Minibinder design against a Shewanella 3'-5' exonuclease

The target was a 3'-5' exonuclease from an unclassified Shewanella, possibly a single domain of it: MTTYESNVESIYAAEIAKKWIAQNAIILDTETTGLEWGCEVVEIAAIELATGNIIMNTLVKPTTPIPDEVIAIHGITNDMVENAPEFNLVLIDLLETTLGREIVAWNASFDLRLLLSTLHITMPFTVECQLVPCIRQHSDNTNRWHCAMLNYAQFRGDWNNAYGEYKWHSLDNAAKQMGIELPSTRHRALEDCQLAREVILTMAAINNDKCPF

The starting design was a helical minibinder of 65 residues: MATREDVDEFIESLAEKIRSGESTEEELEKAADDFYDKSPEVMQKFFGNKKKMRIFLKFLMILLR

Modelled complex:
């Protein structure tokens, strides 16, 4: 891959970021009881990409306790979620507030999978079957989920020959690479939405002549 | 003693009424409210309140036309 081809791929990724802004996309982030299917969402944040306005910022009471090793990562304790709304109350509001909008997340397949896992655990099968497409797609069956992590990987252009793909970067590392100051504290879902927004806006603002990679 | 299975049957019934086109939005809302009032504990567990159940019904109508 030549320097010119890498620059073209980075320009395309920046144009995608601009498109998300123009579409009035939502940035979403979650915290969970774990990483695998069968784990549950315990925090949801959603903000408008263009404005930074907060659409949702809530804890979610899980049906199973949060493991200690997971609490150590995000700081959300079982006491904190004891009186939080259950997923069913939060999900319907989330769907209403995101109707017709594109959804952007850092590693979007993770957040989507964990929303679907939580839905599977908490709702009757028939309700689940009806809500899955509402979560995944627009009414015309087009995909509404977009991954900022993959877009950033293409923007940065670090090809990984071992895997045949661009190298993925954590949100923290992407922010550092873009010169964005990290908060000094633990990342909760809202803070991660705000950080992802800064990365996306910075990608969208970079002129082809000034690409740092 | 309404159950998870009773909710499944009810939602299937709503979906069929929406697909058939024979029920108005008002009739569907009334059916949802009536089922909620008949089975408040299980419906509150899954939908929270009548307002959220009606929002869910709107999504069903969008999905199923």
């Amino acid at each position: 891959m030549t320097t010119y081809e890498s620059n073209v791929e980075s320009i395309y990724a920046a144009e995608i970021a601009k498109k998300w802004i123009a579409q009035n996309a939502i940035i979403l982030d979650t915290e969970t009881t774990g990483l695998e299917w069968g784990c549950e969402v315990v925090e949801i944040a959603a903000i408008e990409l263009a404005t930074g306005n907060i659409i949702m910022n809530t804890l979610v009471k899980p049906t199973t306790p949060i493991p200690d090793e997971v609490i150590a990562i995000h700081g959300i304790t079982n006491d904190m979620v004891e009186n939080a709304p259950e997923f069913n109350l939060v999900l319907i509001d989330l769907l209403e507030t995101t109707l017709g909008r594109e959804i952007v997340a850092w590693n979007a397949s993770f957040d989507l999978r964990l929303l679907l896992s939580t839905l599977h655990i908490t709702m009757p099968f028939t309700v689940e079957c009806q809500l899955v497409p509402c979560i995944r797609q627009h009414s015309d069956n087009t995909n509404r989920w977009h991954c900022a992590m993959l877009n950033y990987a293409q923007f940065r252009g670090d090809w990984n020959n071992a895997y045949g793909e661009y190298k993925w970067h954590s949100l923290d590392n992407a922010a550092k690479q873009m010169g964005i100051e990290l908060p000094s504290t633990r990342h909760r879902a809202l803070e991660d939405c705000q950080l992802a927004r800064e990365v996306i806006l910075t990608m969208a603002a970079i002129n082809n002549d000034k690409c740092p990679f | 003693m309404a159950t998870r299975e009773d909710v499944d049957e009810f939602i299937e019934s709503l979906a069929e009424k929406i697909r058939s086109g024979e029920s108005t939005e008002e009739e569907l809302e009334k059916a949802a409210d009536d089922f909620y009032d008949k089975s408040p504990e299980v419906m509150q567990k899954f939908f929270g309140n009548k307002k959220k159940m009606r929002i869910f019904l709107k999504f069903l109508m969008i999905l199923l036309r």

The site lay mostly on target helices. One stretch, from Asn88 to Leu99, mixed hydrophobic residues such as Ile92 and Leu95 with the acidic Asp93 and Glu96. Another, from Thr122 to Ser139, included Pro124, Val127, Gln130, Leu131 and Cys134. Nothing was measured: the structures were predicted, and every statement about binding was inferred from them. Each candidate was made from, and compared with, the best design so far, called the baseline.

The first candidate carried p.Arg19Lys in binder helix 1. The starting design could not be placed reliably on the target, so Arg19 had no assignable partners. Predicted binding was essentially unchanged, and the replacement was not kept. Lys19 preserved the positive charge but made no consistent target contact.

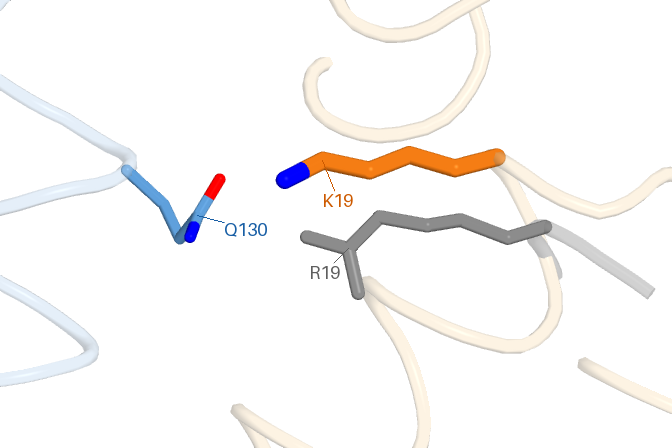
Binder p.Arg19Lys with target Gln130, showing the old side chain in gray, the new one in orange and the target residue in blue. Dashes in these pictures mark polar contacts in a single prediction; the description keeps to bonds found in a majority of the models.

The next combined p.Glu16Asp in helix 1, p.Asn49Ser in a loop, and p.Ile55Val and p.Phe59Ser in helix 4, all at positions without established contacts. A predicted loss followed. All four side chains had become smaller, but the binder's placement remained uncertain and no single replacement could be blamed.

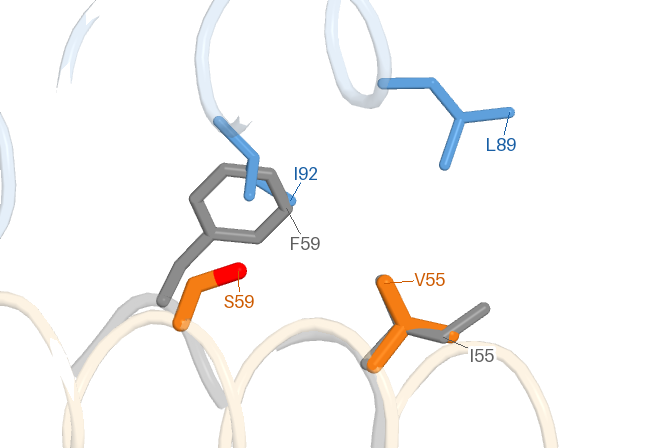
Binder p.Phe59Ser and p.Ile55Val with target Leu89 and Ile92, the old binder overlaid on the new pose.

The replacement p.Gly48Leu changed a binder loop residue with no known partner. It gave a predicted loss, again without a dependable pose. Glycine allows backbone turns that leucine adopts poorly, so strain in the loop was one possible cause.

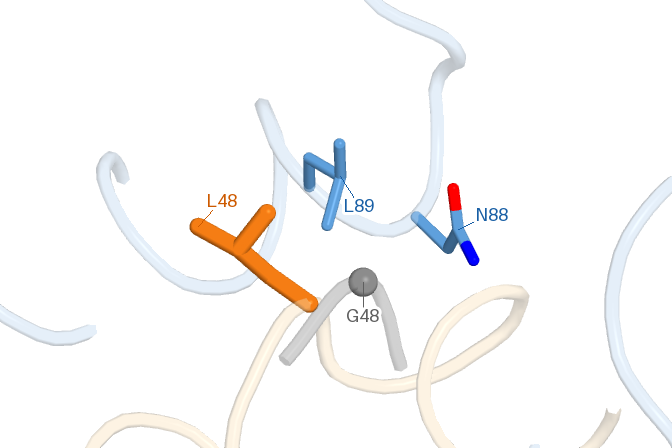
Binder p.Gly48Leu with target Asn88 and Leu89.

In helix 3, p.Phe46Ile exchanged an aromatic ring, whose contacts were likewise unknown, for a branched aliphatic side chain. The prediction hardly moved, and the baseline stayed. The binder still had no well-defined position from which to interpret the result.

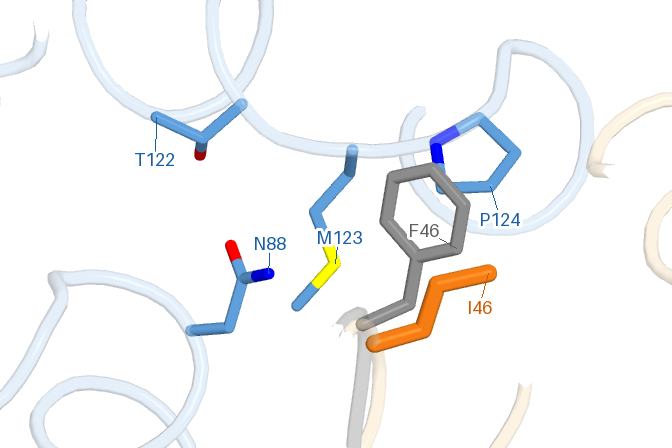
Binder p.Phe46Ile with target Asn88, Thr122, Met123 and Pro124.

Another candidate joined p.Asp8Glu in helix 1 and p.Gln44Gly in helix 3 with p.Lys52Glu and p.Phe59Tyr in helix 4. None of the old residues had assignable contacts. The set produced a predicted loss and no reliable placement. A glycine within a helix or the charge reversal might have been costly, but their effects were not separated.

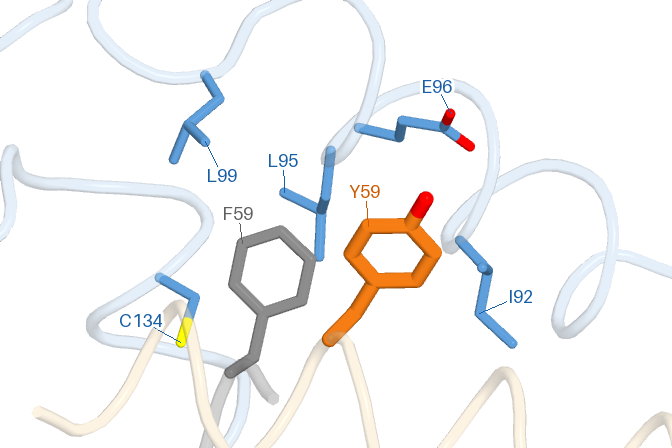
Binder p.Phe59Tyr with target Ile92, Leu95, Glu96, Leu99 and Cys134.

With p.Glu12Val, an acidic residue of helix 1 that had no defined partner became small and hydrophobic. The predicted gain was large, and this candidate became the baseline. The binder now took a credible pose, with Val12 resting against target Thr126 and Val127. Their methyl groups probably suited valine better than a carboxylate, which is costly to remove from water.

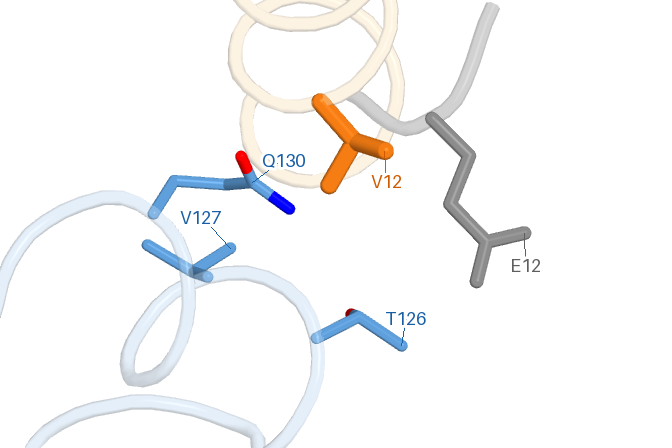
Binder p.Glu12Val with target Thr126, Val127 and Gln130.

At the binder's C terminus, p.Arg65His replaced an arginine that only grazed target Asp140. This brought a predicted loss, so arginine stayed. His65 found no lasting contact. Being shorter and mostly uncharged, it may have given up a weak attraction to the aspartate.

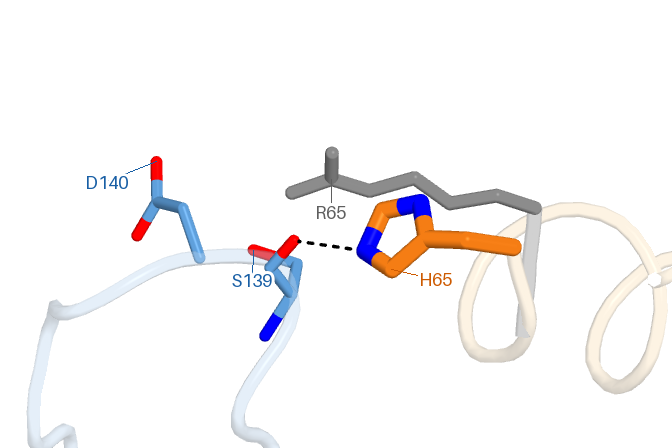
Binder p.Arg65His with target Ser139 and Asp140.

Next came p.Val12Ala, p.Ala31Glu, p.Lys38Glu and p.Phe59His together. Binder Val12 had touched target Thr126 and Val127, and Phe59 had lain against target Leu95, Glu96 and Leu99. Ala31 and Lys38, in helix 2, had no regular partners. The result was a large predicted loss, and the pose became uncertain again. Weakening two hydrophobic contacts at once was a plausible cause, although the added negative charge could also have contributed.

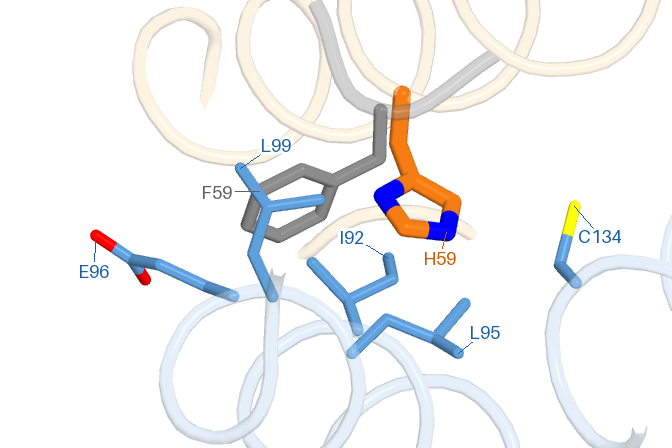
Binder p.Phe59His with target Ile92, Leu95, Glu96, Leu99 and Cys134.

In helix 4, p.Leu63Asn put a polar amide in place of a leucine that touched target Leu99 and Cys134. It yielded a large predicted gain and was carried forward alongside Val12. The binder shifted, bringing Asn63 against target Pro133. Binder Arg4 formed a salt bridge with target Glu86 and a hydrogen bond to the backbone of target Thr122, while binder Ile11 met target Pro124. Binder Asp8 left target Val127, and Val12 lost both of its partners. The benefit seemed to come from the overall repositioning more than from the asparagine's own contact.

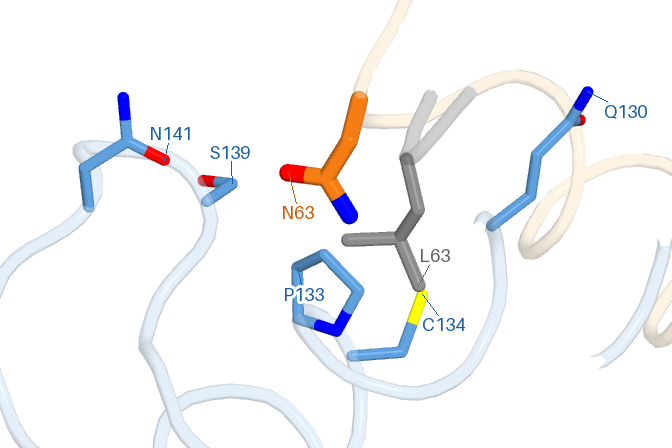
Binder p.Leu63Asn with target Gln130, Pro133, Cys134, Ser139 and Asn141, the old binder overlaid on the new pose.

The replacement p.Asp8Ser shortened a helix 1 residue that sat against target Pro124. A large predicted loss ruled it out. The binder could no longer be placed with confidence, perhaps because serine offered the proline too little surface or supported the helix less well.

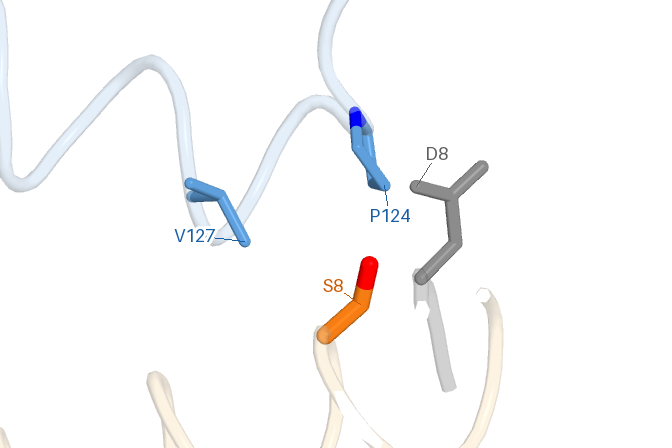
Binder p.Asp8Ser with target Pro124 and Val127.

In a binder loop, p.Ser23Ile altered a serine with no persistent target contact. The candidate showed a large predicted loss. Ile23 found no partner either, yet binder Ile11 lost target Pro124, binder Ile55 lost target Ile92, and a backbone hydrogen bond between binder Ala15 and target Gln130 disappeared. Local contacts did not explain this, though an altered loop might have moved the helices.

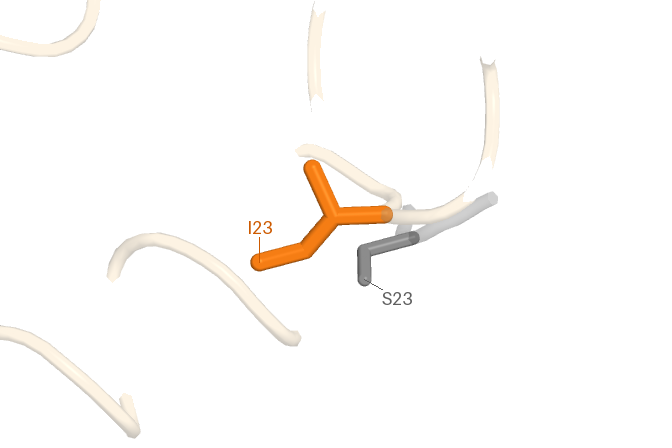
Binder p.Ser23Ile, the old binder overlaid on the new pose, with no target residue near enough to draw.

The following candidate, p.Phe56Leu, changed a helix 4 ring that contacted target Ile92 and Leu131. The predicted loss was large. Leu56 reached only Leu131, and the binder moved. Its Arg4 traded target Glu86 and Thr122 for the backbone of Met123, its Val7 took over from Ile11 at target Pro124, and its Asp8 gained a backbone hydrogen bond with target Thr126. Leucine was apparently too small to bridge the two stretches of the site, and the new contacts did not compensate.

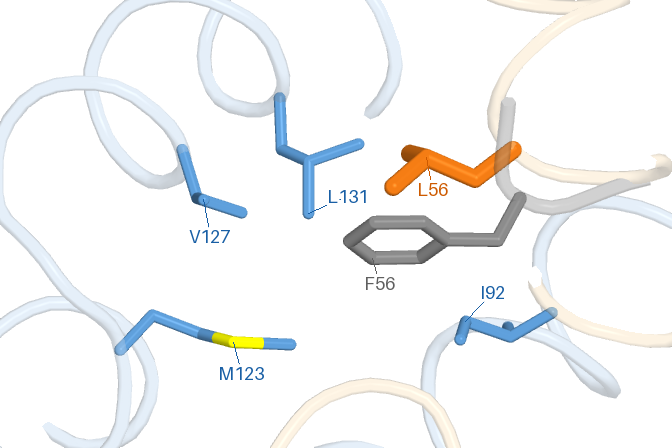
Binder p.Phe56Leu with target Ile92, Met123, Val127 and Leu131.

Four replacements were then combined: p.Asp8Tyr, p.Lys45Asp, p.Phe59Ala and p.Met61Tyr. Binder Asp8 had touched target Pro124, Lys45 in helix 3 had brushed target Glu86 and Asn88, and Phe59 had covered target Leu95, Glu96, Leu99 and Cys134. Met61 in helix 4 had no stable contact. The combination gave a predicted gain, and all four entered the baseline.

Tyr8 reached both target Pro124 and Val127, Asp45 lightly touched target Asn88 and Leu89, Ala59 kept only target Leu95, and Tyr61 had no regular partner. In binder helix 1, Val12 regained target Thr126, Ala15 settled against target Gln130, and Arg19 hydrogen-bonded to that glutamine. Binder Arg4 lost its salt bridge and hydrogen bond, and Ile11 left target Pro124. Broader coverage by Tyr8 may have helped, but the gain could not be assigned to one replacement.

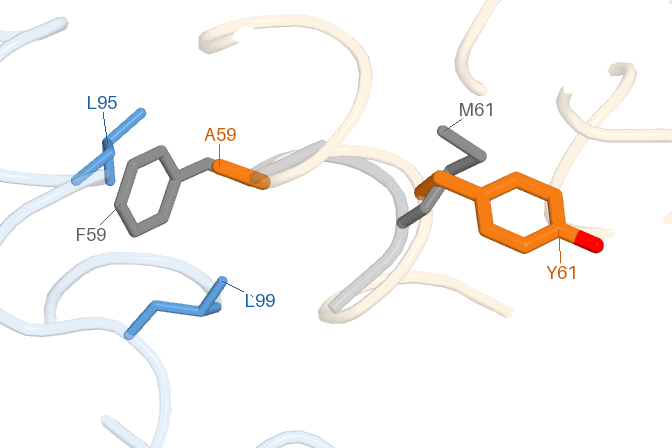
Binder p.Phe59Ala and p.Met61Tyr with target Leu95 and Leu99, the old binder overlaid on the new pose.

In helix 3, p.Phe47Leu replaced a ring that leaned on target Ile92. It led to a predicted loss and was dropped. Leu47 still touched Ile92, but binder Phe56 lost a contact it had by then made with target Leu95. The larger residue at position 47 may have helped hold Phe56 in place.

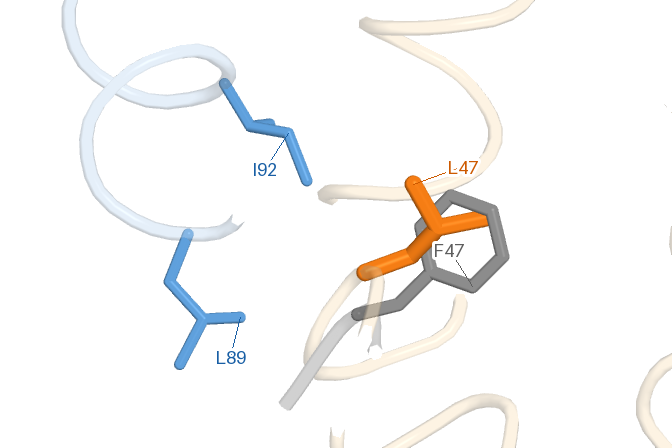
Binder p.Phe47Leu with target Leu89 and Ile92.

With p.Tyr8Ile, the helix 1 ring lying on target Pro124 and Val127 gave way to a branched side chain. A large predicted loss resulted, and tyrosine was retained. Ile8 kept both partners, and binder Ile11 also reached Val127. However, binder Phe46 no longer nestled against target Asn88, and binder Phe56 parted from target Leu95. Hydrophobicity alone was evidently not enough here, and the side chain's shape probably affected how the other helices sat.

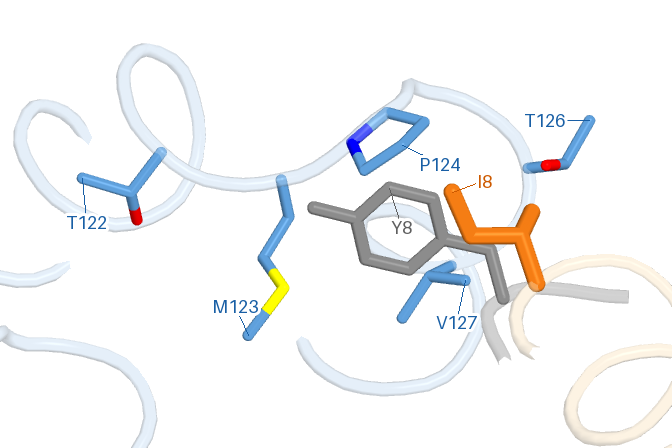
Binder p.Tyr8Ile with target Thr122, Met123, Pro124, Thr126 and Val127.

The replacement p.Ile62Glu introduced a charge where helix 4 touched target Leu99. It was about neutral for predicted binding, and isoleucine stayed. Glu62 maintained the contact, presumably through its methylene groups while its carboxylate remained in water.

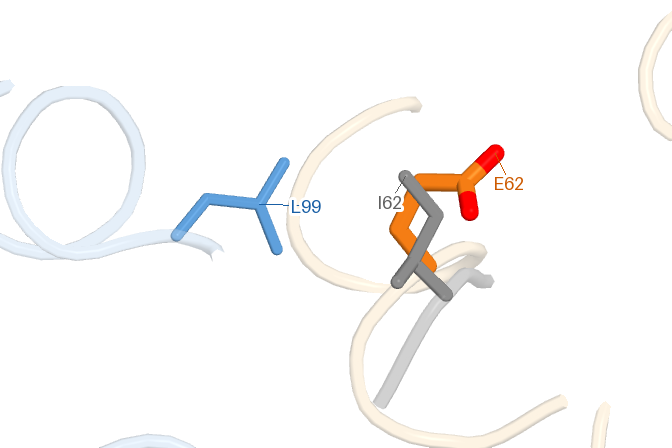
Binder p.Ile62Glu with target Leu99.

The best design overall carried p.Asp8Tyr, p.Glu12Val, p.Lys45Asp, p.Phe59Ala, p.Met61Tyr and p.Leu63Asn. It showed a large predicted gain over the start and had a confidently modelled interface. Its sequence was: MATREDVYEFIVSLAEKIRSGESTEEELEKAADDFYDKSPEVMQDFFGNKKKMRIFLKALYINLR

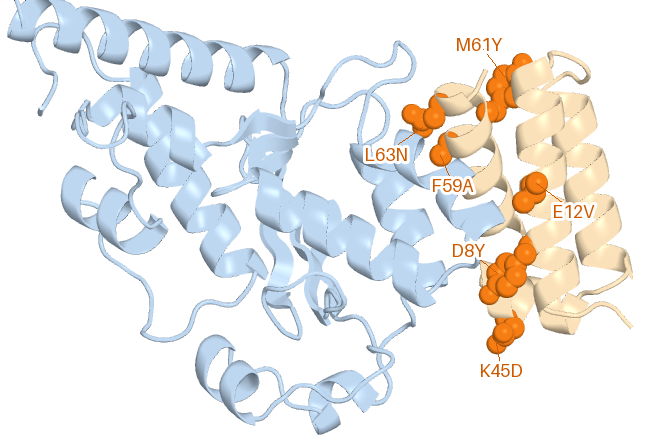
The final complex, with the target in pale blue, the binder in pale orange and side chains that differ from the start as orange spheres.

Taken together, the predictions favored aromatic residues from binder helices 3 and 4 on the target's hydrophobic surface. Phe56 spanned target Ile92, Leu95 and Leu131, and Phe47 also rested on Ile92. Binder Phe46 lay against target Asn88 and Met123, with a backbone hydrogen bond to Asn88, although it was varied only before a pose had emerged. Binder Lys52 and Ile55 added packing on Ile92, the lysine forming a salt bridge with target Asp93 and the isoleucine touching target Glu96. Neither was tested alone.

On helix 1, the predictions favored tyrosine at position 8 over target Pro124 and Val127, and a compact hydrophobic valine at position 12 against target Thr126 and Val127, with binder Ala15 and Arg19 engaging target Gln130. Toward the end of helix 4, hydrophobic bulk seemed less necessary. Alanine at position 59 was acceptable in combination, position 62 tolerated glutamate, and asparagine was preferred to leucine at position 63, where it finally joined binder Leu64 against target Cys134.

The predictions disfavored leucine at binder positions 47, 48 and 56, serine or isoleucine at 8, and glutamate at 12. They also argued against isoleucine at 23 and histidine at 65, so even loop residues with little or no target contact could not be assumed free to change.